Client: The target is the DUF3783 domain-containing protein from Sarcina: MSFVKLDNKNIDNNERSCVIVYNFNDKDRKIIKNYGNIFGVRDQINISWKNGETVISDLIDNKLDENCEVSNKKRAIIFNNVPNVKVNLFIDSLKKSRMNDVLFAIVTETSKNWTVNVLIENLVLERISMKKGKELKH

The starting nanobody, numbered sequentially along its chain, is: EVQLQASGGGLVQAGGSLRLSCAASRSISDSLIMGWYRQAPGKQRELVASINSKGITIYPDSVKGRFAISRDNAENTVYLQMNSLKPEDTAVYYCNTVDKNGRRFWGQGTQVTVSS

Consultant: All structures and binding outcomes here come from computational prediction, not from measurement in an assay.

Client: What does I33→F do in the binder's CDR1?

Consultant: This candidate is expected to be a stronger binder and becomes the template. Isoleucine lies against E121, N122 and L125 on a target helix. Phenylalanine keeps those contacts and also reaches V118, so the ring may help by covering more nonpolar surface.

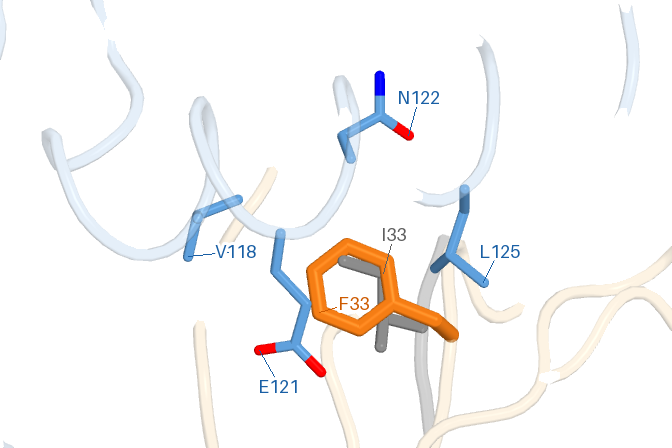
I33→F beside target V118, E121, N122 and L125, with the old side chain gray, the new one orange and the target's residues blue. Here and below, any dashes link polar atoms that lie close in one sampled model; a bond that most other predictions lack is treated as absent in the text.

Client: What about I56→V/I58→Y in CDR2?

Consultant: The pair is predicted to bind more tightly, so it joins F33 in the template. V56 stays on the target's I128 and trades S129 and K132 for L125. Y58 keeps V124 and I128, gives up L125, and both rests against and hydrogen-bonds to the target's loop residue K74. The binder's S50 loses its hydrogen bond to E121, and its N52 eases off L125. The link to K74 may contribute, but neither substitution can be credited alone.

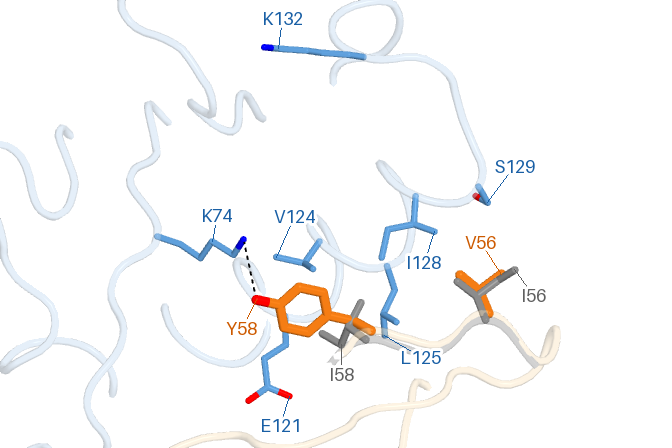
I56→V/I58→Y with target K74, V124, L125, I128, S129 and K132.

Client: How does F33→R fare?

Consultant: It is expected to hurt badly. Arginine forms a salt bridge with the target's E121 but abandons V118, N122 and L125. The charge pair probably cannot repay the lost packing and the cost of drawing a charge out of water.

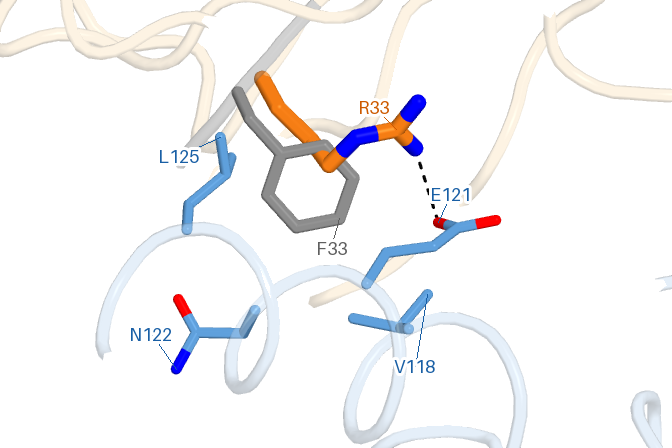
F33→R with target V118, E121, N122 and L125.

Client: And S50→F, in CDR2?

Consultant: That candidate is predicted to bind far more weakly. Serine only grazes the target's L125, whereas phenylalanine presses against both L125 and E121, and the binder's V56 loses its own contact with L125. A rigid ring here may disturb the neighboring fit.

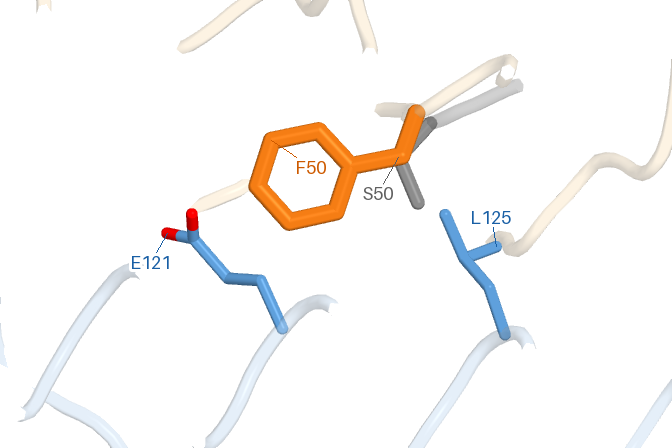
S50→F with target E121 and L125.

Client: What happens with F33→R/Y58→E?

Consultant: It is expected to be a much weaker binder. R33 pairs with the target's E121 and retains L125, but loses V118 and N122. E58 replaces tyrosine's hydrogen bond to K74 with a salt bridge and stays on V124 and I128. The binder's R104 also picks up target E53. These charge pairs bring no rescue, though R33 is already so costly alone that E58's share is unclear.

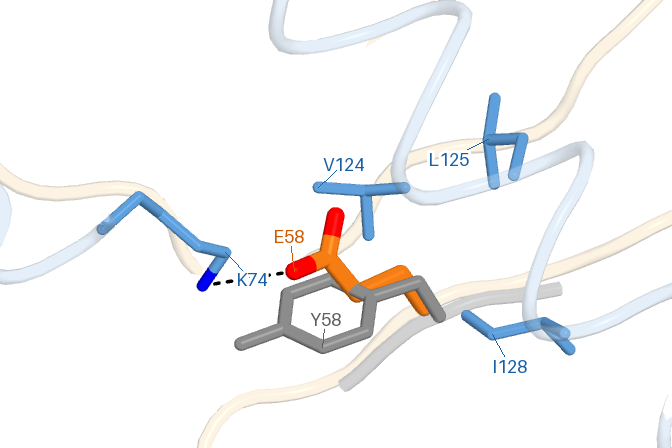
Y58→E with target K74, V124, L125 and I128.

Client: What is the prediction for V56→T?

Consultant: Binding is expected to stay about the same, so the template keeps valine. Similarly shaped threonine preserves the packing on target L125 and I128 and adds a hydrogen bond to S129. That bond may merely replace one the hydroxyl would make with water.

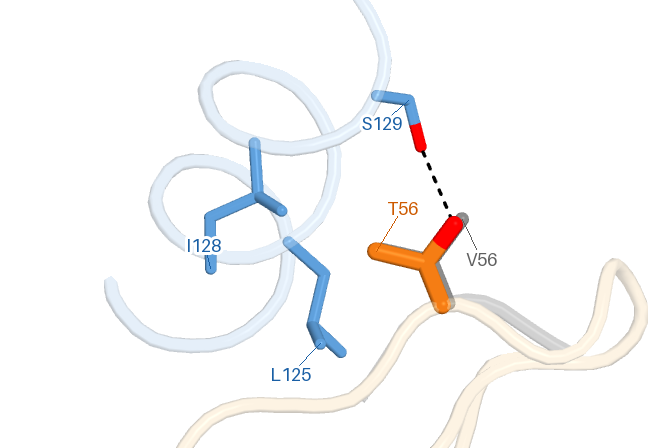
V56→T with target L125, I128 and S129.

Client: And F33→I/D99→N?

Consultant: Predicted binding hardly changes, and the template stands. I33 holds the target's E121, N122 and L125 but lets go of V118. Binder position 99, in CDR3, makes no consistent target contact with either residue. The contacts don't explain why isoleucine now matches phenylalanine; the altered CDR2 or N99 could matter.

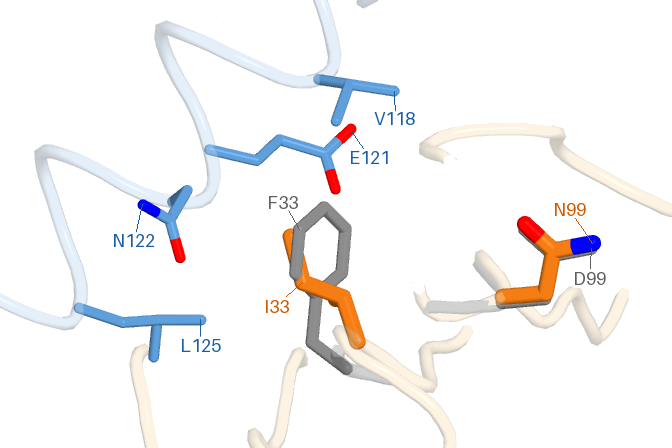
F33→I/D99→N with target V118, E121, N122 and L125.

Client: How about F33→Y?

Consultant: It is expected neither to help nor to hurt, so F33 stays. Tyrosine keeps the target's E121, N122 and L125, dropping V118 while gaining a hydrogen bond to E121. The binder's L32 also meets N122. These gains and losses may cancel.

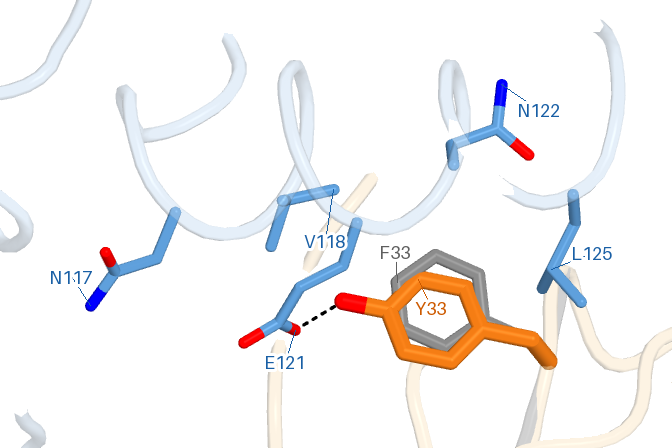
F33→Y with target N117, V118, E121, N122 and L125.

Client: In CDR3, what does N101→S/R104→Y do?

Consultant: The candidate is predicted to bind much more weakly. Binder position 101 only brushes the target's W114 before and after, with serine also skimming N113. Y104 settles against N117 and V118, but arginine's salt bridge to E121 disappears. That loss is the likelier cause, although the substitutions come together.

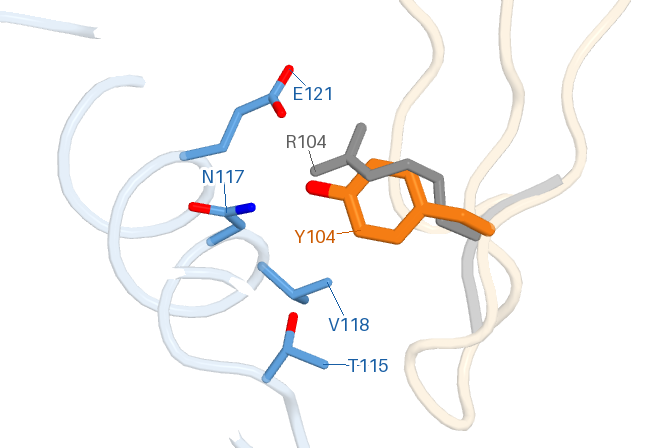
R104→Y with target T115, N117, V118 and E121.

Client: What about N52→Y in CDR2?

Consultant: This substitution is expected to hurt. Asparagine scarcely reaches the target's L125, while tyrosine lies against L125 and E126 and hydrogen-bonds to N122. The binder's S50 gains contact with L125 and a hydrogen bond to E121, but V56 loses L125. The ring may be rearranging CDR2 less favorably, despite the added contacts.

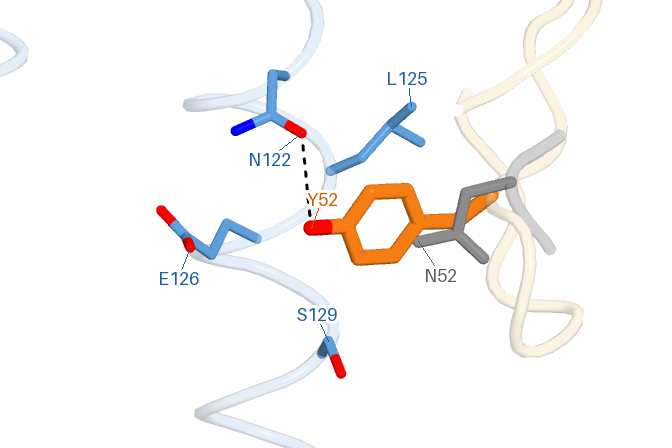
N52→Y with target N122, L125, E126 and S129.

Client: And V98→I in CDR3?

Consultant: A weaker binder is expected. Both side chains sit against the target's V118, so the contacts offer no explanation. There may be little room for the extra carbon.

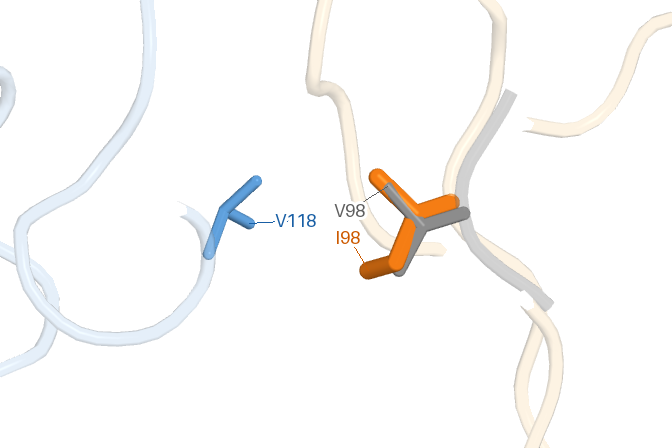
V98→I with target V118.

Client: How does F33→M/S50→Y compare with the template?

Consultant: It is predicted to bind more weakly. M33 keeps the target's E121, N122 and L125 but misses V118. Y50 fills in against E121 and L125, where serine made little contact, and hydrogen-bonds to E121. The result fits the idea that rings are awkward at 50, though methionine could share the blame.

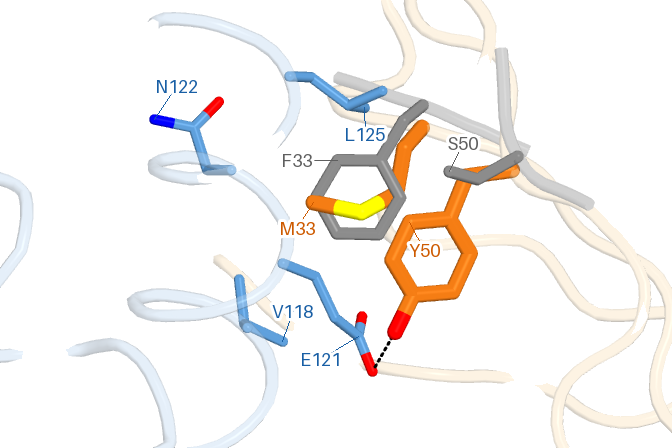
F33→M/S50→Y with target V118, E121, N122 and L125.

Client: What comes of G102→F in CDR3?

Consultant: It is expected to hurt binding. Glycine lightly touches the target's W114 and V118. Phenylalanine leans on W114, but the binder's L32 loses its place there, so one contact seems to displace another. The loop may also need glycine's backbone freedom.

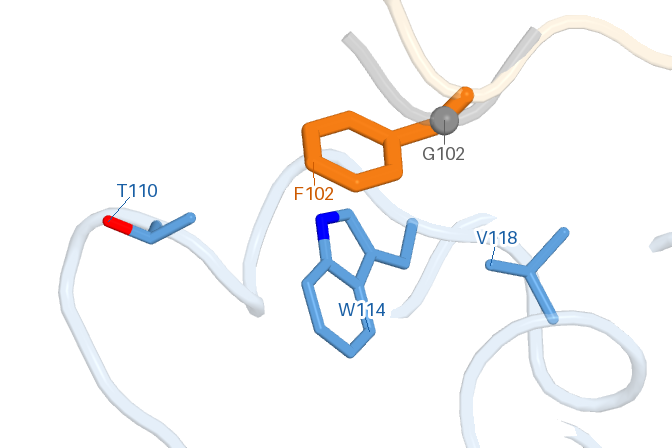
G102→F with target T110, W114 and V118.

Client: And S50→M?

Consultant: The prediction is essentially unchanged, and the template retains serine. Methionine extends to the target's E121, V124 and L125 without apparent benefit. Since it is tolerated where phenylalanine is not, flexibility probably matters more here than size alone.

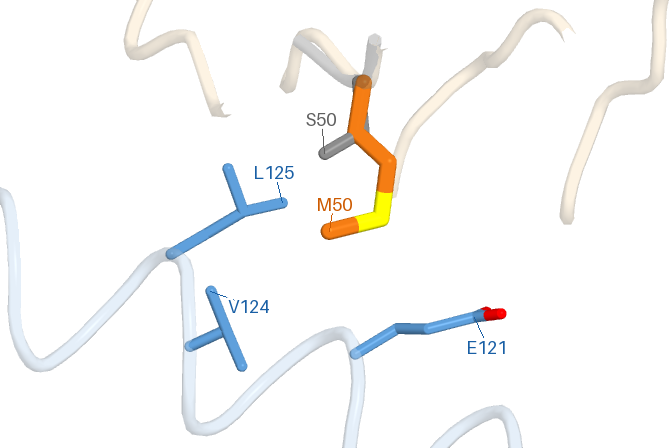
S50→M with target E121, V124 and L125.

Client: What does R104→E do?

Consultant: It is expected to be a far weaker binder, and the prediction finds no reliable binding arrangement, so its contacts are unknown. Arginine forms a salt bridge with the target's E121. Glutamate would remove that attraction and probably repel E121 instead.

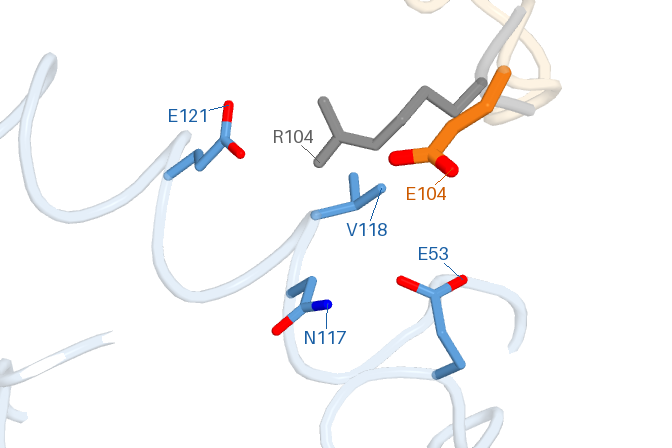
R104→E laid onto the template's pose, with target E53, N117, V118 and E121.

Client: How about V56→E/G102→K?

Consultant: Together they are expected to hurt greatly. Valine's packing on target L125 and I128 gives way to glutamate's glancing contact with L125 and E126. K102 rests on W114, which the binder's L32 leaves. The binder's Y58 also loses I128 and its V98 loses V118, although R104 gains a salt bridge to E53. The nonpolar fit seems to loosen widely, and neither substitution can be singled out.

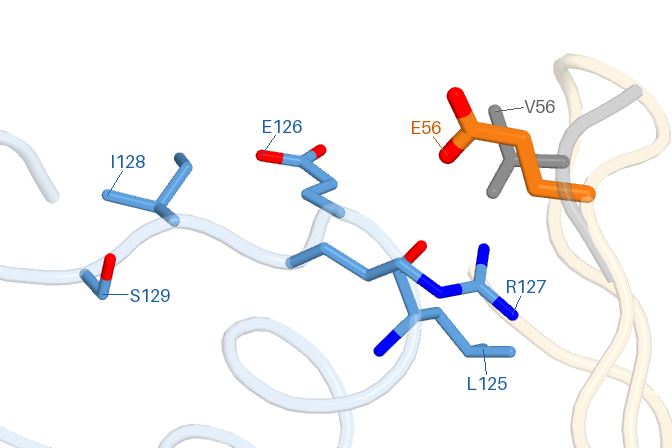
V56→E with target L125, E126, R127, I128 and S129.

Client: What about F33→L?

Consultant: It is predicted to bind about as tightly as the template, which stays as it is. Leucine keeps the target's E121 and N122 but loses V118 and L125. The binder's N52 takes up L125 and its S50 hydrogen-bonds to E121, which may compensate.

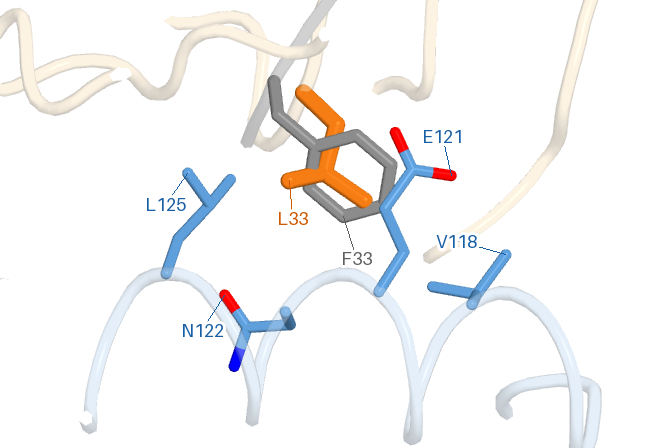
F33→L with target V118, E121, N122 and L125.

Client: Which design comes out best overall?

Consultant: The one carrying I33→F/I56→V/I58→Y. It is predicted to bind far more tightly than the starting nanobody, with a confidently modelled interface.

Its sequence is: EVQLQASGGGLVQAGGSLRLSCAASRSISDSLFMGWYRQAPGKQRELVASINSKGVTYYPDSVKGRFAISRDNAENTVYLQMNSLKPEDTAVYYCNTVDKNGRRFWGQGTQVTVSS

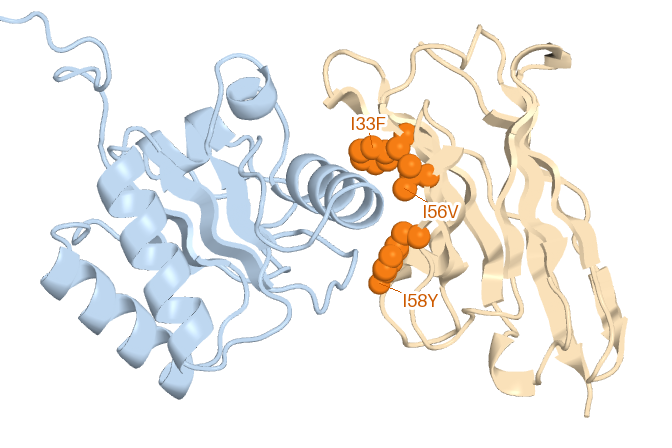
The whole final complex, with the target pale blue, the binder pale orange and the side chains that differ from the start as orange spheres.

Client: So what does this target want from a binder?

Consultant: The predictions favor uncharged packing along the target's helical face from V118 to I128, with a positive partner for E121. On the binder, position 33 suits a sizable uncharged residue: phenylalanine, with tyrosine or leucine comparable. Position 56 suits compact valine or threonine, alongside Y58 reaching the target's K74. The positive charge is favored at 104, as arginine, and disfavored at 33.

The binder's L32 and V98 cover target W114 and V118. In its framework, Y37 hydrogen-bonds to E121, Q44 rests on W49 and S71, and R45 pairs backbones with E69 and S71. Of these, only V98 is varied, so the others' importance is inferred from the model.

The predictions argue against rings at binder positions 50 and 52, enlarging V98 or G102, and giving up R104. Extra hydrogen bonds and salt bridges are not expected to help when they come at the expense of existing packing.